The nanobody covered a surface of the target, a DUF4258 domain-containing protein, made of several strands, a glycine-rich turn, the start of a helix and a loop near the N-terminus. Hydrophobic side chains lay there beside a group of acidic ones. All structures and outcomes described here came from a computational model and remain unverified by experiment.

Target sequence: MSDLLPFPLSKKKALEIIRELSIGSERVFYSKHARSRMIEREITMPDVMECLRRGQVTDGPYQAPGGDWRFTISWFRAGSPLQIVGAIDVDEDGKYLVIVTTMQRER

Starting nanobody: EVQLVESGGGLVQPGGSLRLSCAASGRTDNVHRMGWYRQAPGKGRELVAGIYVRPNQPGYADSVKGRFTISRDNAKNTLYLQMNSLRPEDTAVYYCAFVIIDRSDNEVEKYVYWGQGTLVTVSS

Computed backbone of the complex, before any changes:
């Protein structure tokens, strides 16, 4: 655990990892729940990527029961904040992101 | 799908040792990570030690490094936690967890299976 990711994981370090992993899209994965919420709210994959690349961490990181690090990142979209709940985890190929859910208030 | 049963908890004096076991049954062929977690009264559950199946590397929380050792026996589907030099702050319910990840294209689903927990009390 600590040998692959810092323990504990700071907000500053988490954002660095998020920025690194969002340069491309091949290390960003989506839960089925996140994809459903994106369809429901008409949030596109480019919207998610812009939030990862430009947003600010507004909650977390907290270590989830599965060992991954959960965070919320927020960026302005269509007149209101888009919020993404994501997770940082590792596999044999390195670090990756999972988009756990998306939220956007209508205003 | 996966059932986990912990054993080996108990009452021990400071400086003592315990060995926890976690026997896994069911479908264990797609395990991403295994770990030991603990939860002290009034606190959240925290990761104590974990091991990735690939590259098969253990990791430890700073508070237990040098005192605890995680290991596994693949043939028996059993995860172990050797706890040495125990301290009162190690008192908690200890849980084992197996993490299974299903991945397809750009989608991922993560499943965490937990045991029932085993109580470790370190008290003089």
């Amino acid at each position: 655990m600590s040998d692959l990711l810092p323990f504990p994981l700071s907000k500053k370090k988490a954002l660095e990892i998020i920025r690194e992993l969002s340069i491309g899209s091949e290390r960003v994965f989506y839960s089925k729940h996140a994809r459903s919420r994106m369809i429901e709210r008409e949030i596109t994959m480019p919207d998610v990527m812009e939030c990862l690349r430009r947003g600010q961490v507004t909650d977390g990181p907290y270590q989830a029961p599965g060992g991954d690090w959960r965070f919320t990142i927020s960026w302005f979209r269509a007149g209101s904040p888009l919020q993404i709940v994501g997770a940082i985890d590792v596999d044999e190929d390195g670090k990756y992101l999972v988009i756990v859910t998306t939220m956007q208030r209508e205003r | 799908e996966v059932q986990l049963v912990e054993s080996g908890g108990g009452l021990v004096q400071p400086g003592g040792s315990l060995r926890l076991s976690c026997a896994a049954s069911g479908r264990t062929d797609n395990v991403h990570r295994m770990g030991w977690y603990r939860q002290a009264p009034g606190k959240g559950r925290e990761l104590v030690a974990g091991i990735y199946v690939r590259p098969n590397q253990p990791g430890y929380a700073d508070s237990v490094k040098g005192r605890f050792t995680i290991s596994r026996d693949n043939a028996k589907n059993t995860l172990y936690l050797q706890m040495n030099s125990l301290r009162p702050e190690d008192t908690a319910v200890y849980y084992c967890a197996f993490v299974i990840i299903d991945r397809s294209d750009n989608e991922v689903e993560k499943y965490v299976y937990w045991g029932q927990g085993t109580l470790v009390t370190v008290s003089s």

Numbering runs sequentially along each chain rather than by an antibody scheme, and every edit is to the binder.

At the start, the binder's CDR3 ran alongside the target's F29 and Y30, with N106 and V108 pairing backbone to backbone with Y30. The binder's R33 and K110 formed salt bridges to the target's D89, and its framework residues Y37 and W114 rested against the target's P65. Each variant was compared with the parent sequence, meaning the best design up to that point.

The first variant combined R33Q, G50F, P58E and E109L, and it scored below the parent sequence. The model could not place it reliably. In CDR1, R33 had paired with the target's D89, which a neutral glutamine cannot do ionically, while E109 in CDR3 had bonded to the backbone of the target's K32. The other edited positions had made no steady contact, and no single edit could be blamed.

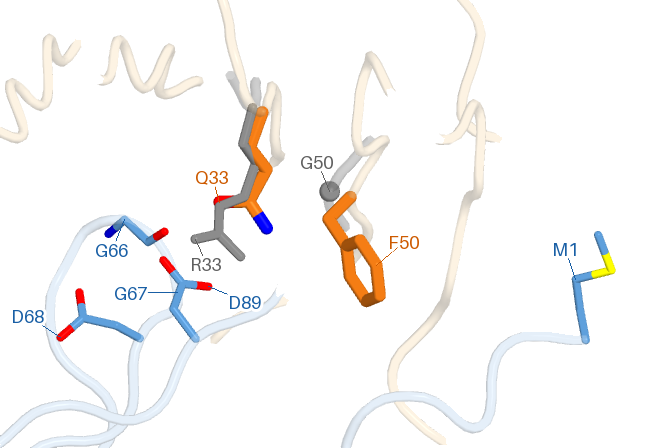
R33Q and G50F with target G66, G67, D68 and D89; old side chains are gray, new ones orange and target residues blue. The close-ups each come from a single predicted structure, whose polar contacts are dashed; only those that persist from model to model count as bonds in the text.

Y52N, G59V and I101V together were predicted to be neutral. In CDR2, Y52 had lain against the target's L4 and V90, whereas the smaller asparagine only brushed L4. Neither new valine engaged the target. The binder's Q57 moved against L4, perhaps making up for the missing ring. The parent sequence stayed.

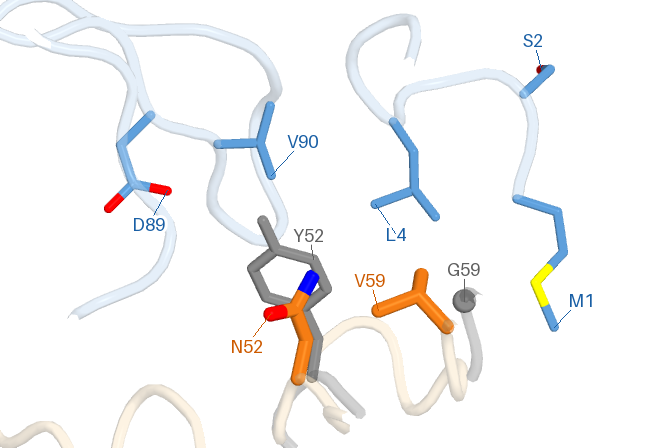
Y52N and G59V with target L4, D89 and V90.

With Y52W, V108G, E109G and K110L, predicted affinity decreased sharply, and no dependable binding arrangement emerged. V108 had covered the target's F29 and V98, and K110 had paired with its D68 and D89. Adjacent glycines remove side chains and loosen a backbone, so this stretch of CDR3 may have lost both its grip and its shape.

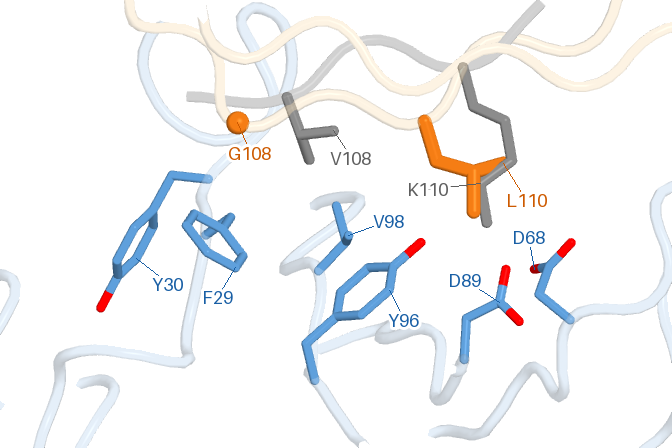
V108G and K110L with target F29, Y30, D68, D89 and V98.

The single edit K110R was predicted to be advantageous. Arginine kept the salt bridges to the target's D68 and D89, leaned on D68 and added a hydrogen bond to Y96, though it came near the target's positive R70. Its broad guanidinium group can reach more partners than lysine's amine, which probably helped. The binder's H32 and Y52 also gained hydrogen bonds to D89, while R33 lost its salt bridge there. This variant became the parent sequence.

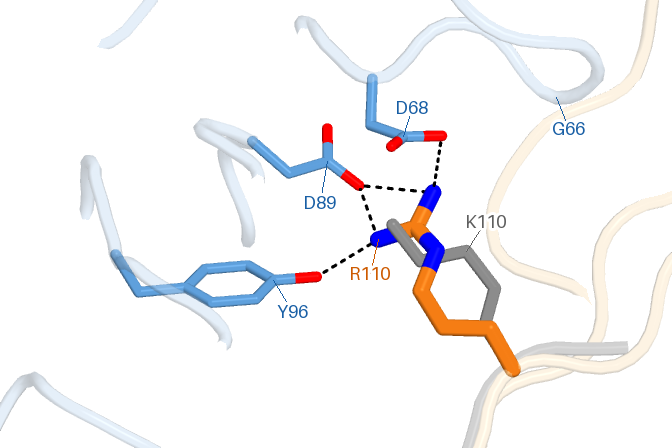
K110R with target D68, D89 and Y96.

A variant carrying R33N, E107D, V108G and V112L scored far below that parent, and its position on the target was uncertain. Shortening E107 may have strained its salt bridge to the target's R35, and glycine again removed the side chain covering F29 and V98. Both variants with V108G fared badly, although each had other edits too.

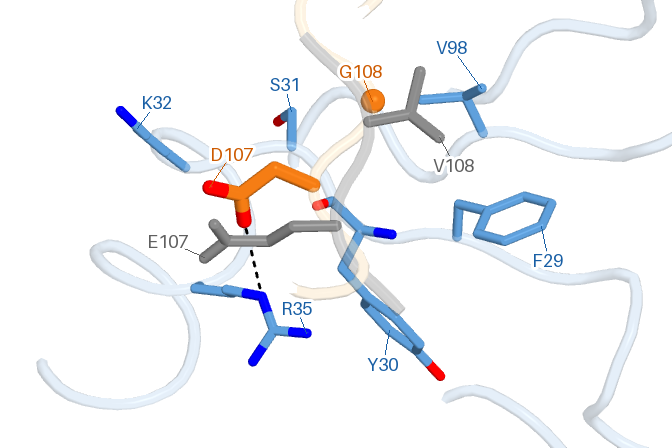
E107D and V108G with target F29, K32, R35 and V98.

Q57L, in CDR2, was predicted to be tolerated, with no real change. Glutamine had touched the target's L4, and leucine touched S2 instead, while the binder's R54 lost contact with the target's E92. Trading one peripheral contact for another seemed to matter little, and the edit was not kept.

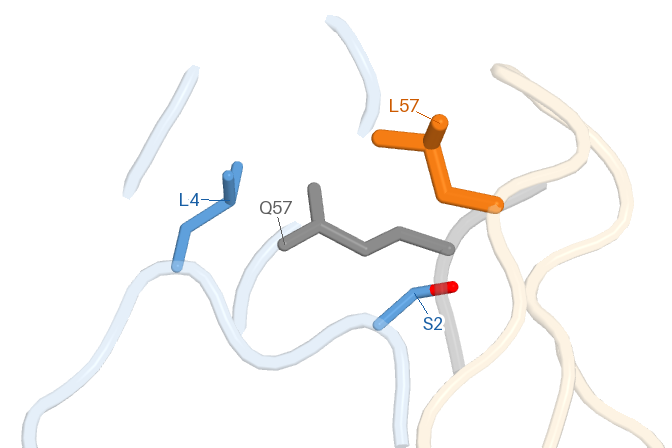
Q57L with target S2 and L4.

The pair D29F and R110L scored level with the parent sequence and was also set aside. The binder's position 29 made no steady contact with either side chain. Leucine at 110 gave up the salt bridges and only grazed the target's D68, D89 and Y96. However, the binder's R33 recovered its salt bridge to D89, suggesting that one arginine could stand in for the other.

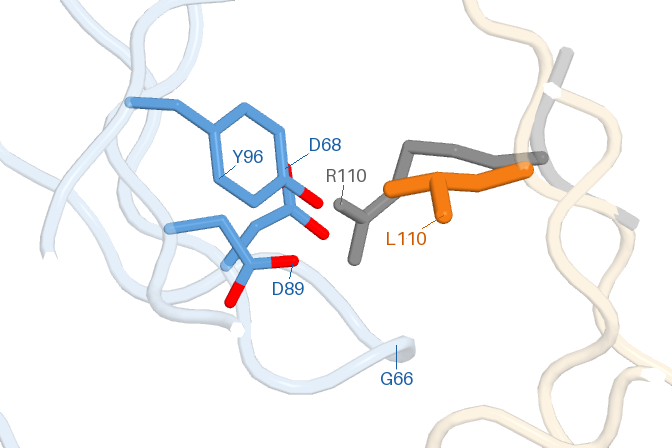
R110L with target D68, D89 and Y96.

Predicted affinity increased with R33Y, Y52H, G59R and V108I, and all were carried forward. Y33 lay against the target's G66 and G67, whose exposed backbone suits a flat ring. H52 preserved the hydrogen bond to D89 and the contact with V90. In CDR2, R59 reached the target's N-terminal loop, bonding to the L5 backbone and resting on F7, where glycine had offered nothing. I108 kept the backbone pairing and extended its hydrophobic contact to the target's Y96. Any of these could have contributed.

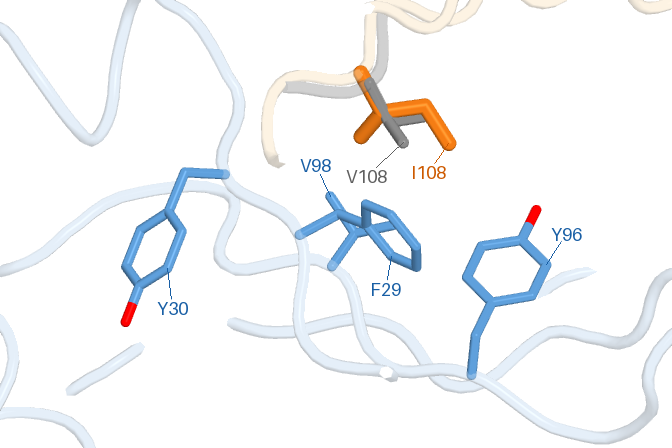
V108I with target F29, Y30, Y96 and V98.

Reverting part of that set, with H52Y and R59G, was predicted to be deleterious. Tyrosine made the same contacts as histidine, but glycine lost the target's L5 and F7, and the binder's P55 drew away from the target's V90 and D91. The missing arginine was the more visible explanation, though the larger ring might also have displaced CDR2.

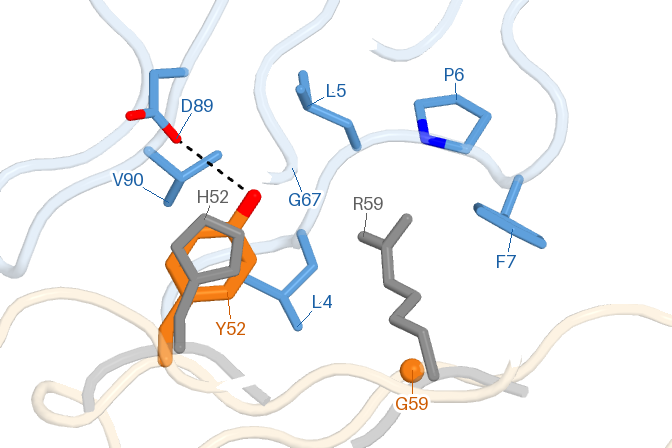
H52Y and R59G with target L5, F7, D89 and V90.

P55V, Q57L and E107I made the nanobody more likely to bind, by the model, and gave the next parent sequence. I107 traded a salt bridge with the target's R35 for nonpolar contact with Y30, K32 and R35. Lysine and arginine have long hydrocarbon stems, so a hydrophobic neighbor can suit them. V55 and L57 touched less of the target than their predecessors, which made I107 a plausible, unproven source of the gain.

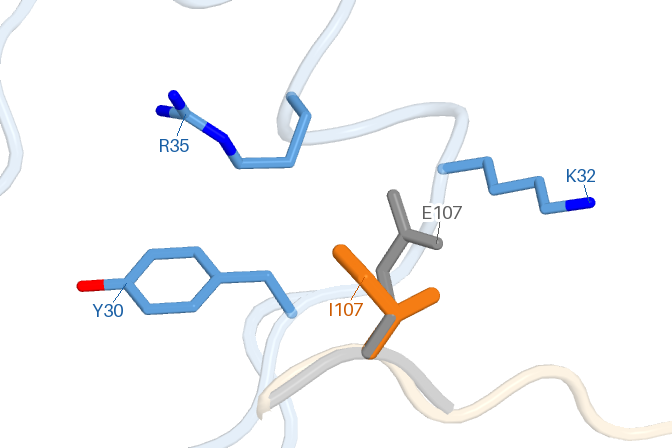
E107I with target Y30, K32 and R35.

The combination of Y33F, L57G and E109N was predicted to be strongly damaging. F33 still covered the target's G66 and G67, and N109 still bonded to the K32 backbone. Only a faint contact between L57 and the target's V90 disappeared, along with a bond from the binder's R110 to the G66 backbone. These small changes did not explain so large a drop.

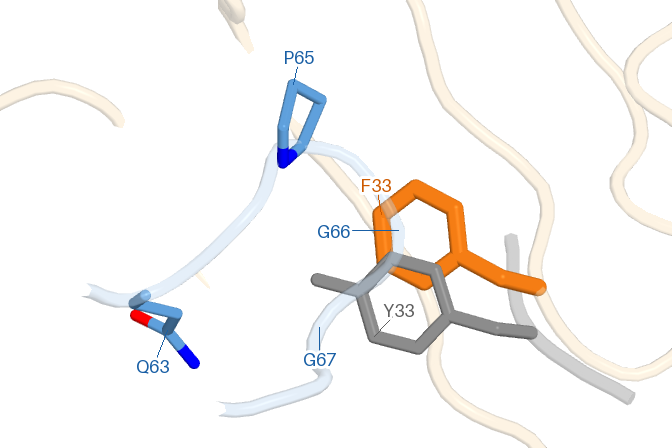
Y33F with target P65, G66 and G67.

V99T and V112L, both in CDR3, scored above the parent sequence and were adopted. Threonine made less contact with the target's G66 than valine had, but the longer leucine at 112 reached the target's P65, whose nonpolar ring suits such a partner. The binder's R110 also shifted from the G66 backbone toward D89 and Y96. The added packing and this shift may both have helped.

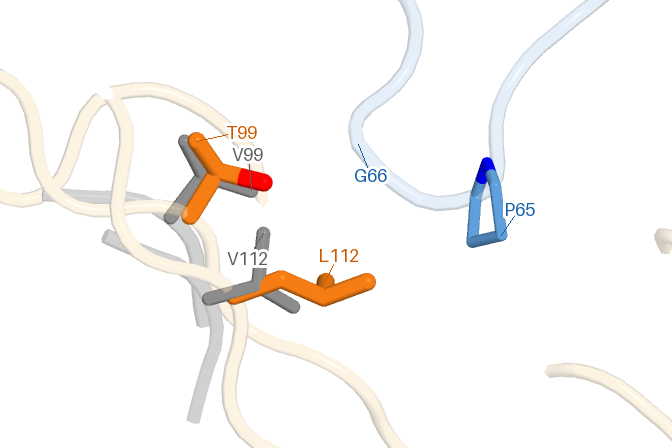
V99T and V112L with target P65 and G66.

R110Y left predicted affinity essentially unchanged. Tyrosine replaced the salt bridge to the target's D89 with a hydrogen bond, kept the bond to Y96, and lay against D68 and V98. A long side chain with a hydrogen-bonding tip apparently served here even without a charge. Arginine remained in the parent sequence.

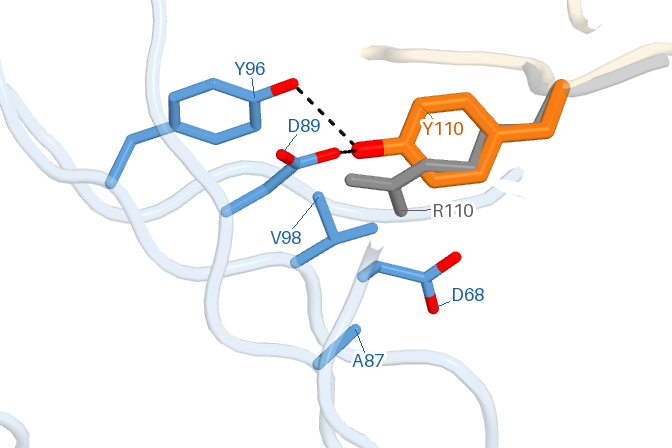
R110Y with target D68, D89, Y96 and V98.

With R54K, V55A and I107L, the nanobody was less likely to bind, by the model. K54 still touched the target's E92, but the smaller A55 lost E92 and scarcely reached D91. L107 stayed on the target's Y30 while exchanging K32 for R35, and the binder's R110 lost its bond to Y96. Several modest losses of fit may have added up.

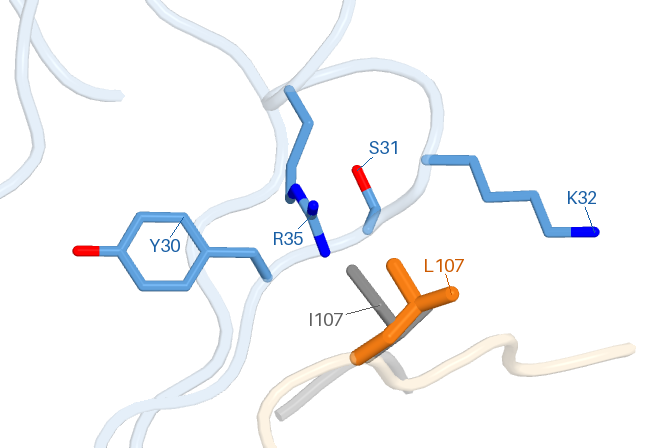
I107L with target Y30, K32 and R35.

A variant with H52Y, R59G, T99V and R110L scored far below the parent sequence. Y52 did not bond to the target's D89, G59 left the N-terminal loop uncovered, and L110 lost the salt bridge and the bond to Y96. V99 regained closer contact with the target's G66. R110L had been tolerated when R33 could take over at D89, but position 33 was now tyrosine, which may explain some of the difference.

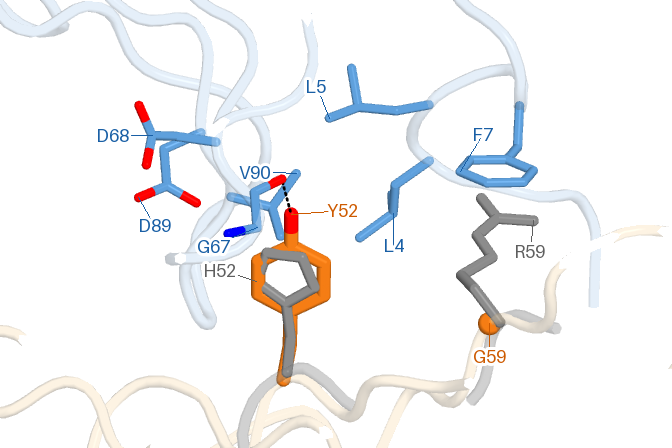
H52Y and R59G with target L5, F7, G67 and D89.

R59S, R103L and N106A caused a large decrease in predicted affinity. Serine still touched the target's F7 but lost the bond to the L5 backbone. In CDR3, L103 met the target's F29 and removed a positive charge near R27, at the price of the salt bridge to D91. A106 kept the backbone pairing with Y30. The lost polar links of the arginines were a reasonable suspect.

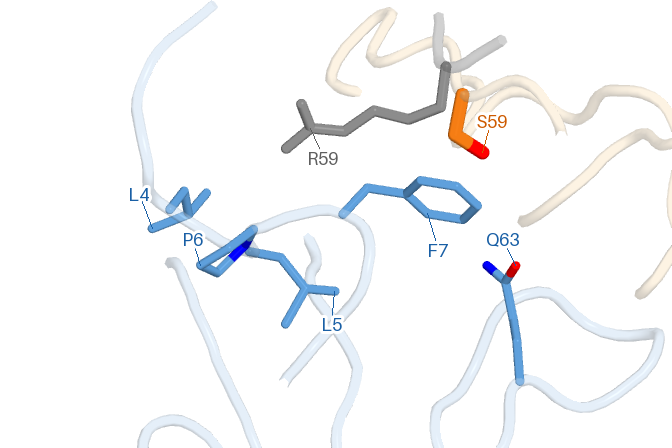
R59S with target L5 and F7.

Finally, H32M and I108F were predicted to be highly deleterious. In CDR1, H32 had hydrogen-bonded to the target's D89, while methionine only skimmed V90, D91 and Y96. F108 touched the same residues as isoleucine, but the binder's I107 lost contact with the target's Y30. Removing a partner of D89, crowding CDR3 with a bulky ring, or both could have been responsible.

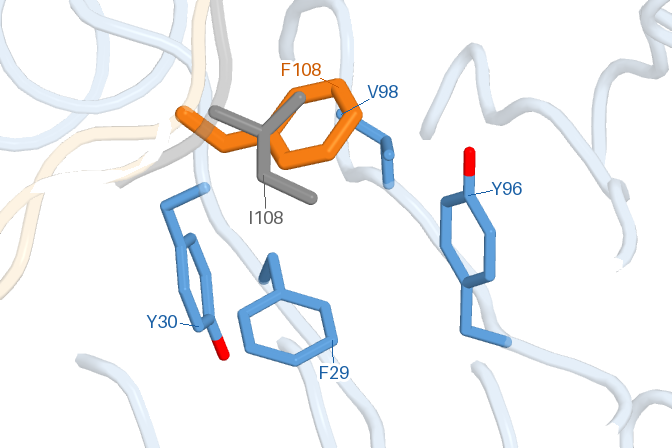
I108F with target F29, Y30, Y96 and V98.

The best design was therefore the parent sequence formed by V99T and V112L, which also carried R33Y, Y52H, P55V, Q57L, G59R, E107I, V108I and K110R. It scored far above the starting nanobody, and its interface was predicted with confidence.

Final nanobody: EVQLVESGGGLVQPGGSLRLSCAASGRTDNVHYMGWYRQAPGKGRELVAGIHVRVNLPRYADSVKGRFTISRDNAKNTLYLQMNSLRPEDTAVYYCAFTIIDRSDNIIERYLYWGQGTLVTVSS

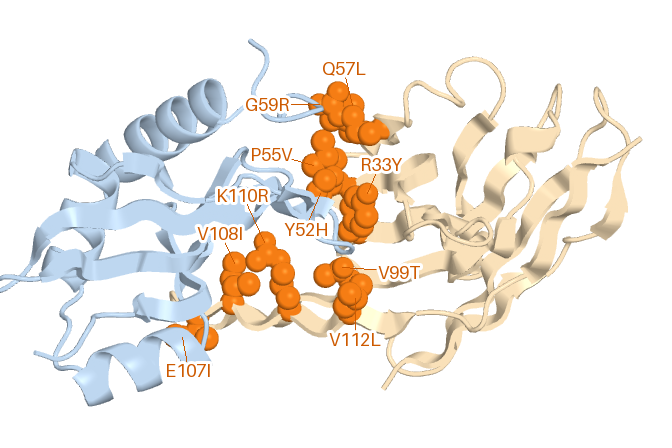
The final complex, with the target pale blue, the binder pale orange and side chains that differ from the start as orange spheres.

Overall, the predictions favored a binder that surrounded the target's D89 with hydrogen-bond donors, here H32, H52 and R110. Position 110 accepted arginine or tyrosine about equally, the one edit from lysine to arginine having been a predicted gain. They also favored a CDR3 paired with the backbone of the target's Y30, with isoleucine at 107 against Y30 and K32 and at 108 over F29, Y96 and V98. At the target's P65 to G67 turn, the preferred design placed tyrosine at 33 over the glycines and Y37, L112 and W114 around the proline. At the edges, its R59 reached the target's L5 and F7, and its R103 paired with D91.

The changes to avoid, inferred from variants with several edits, were glycine or a bulky ring at 108, shortening R59, and removing partners of the target's D89 without supplying replacements.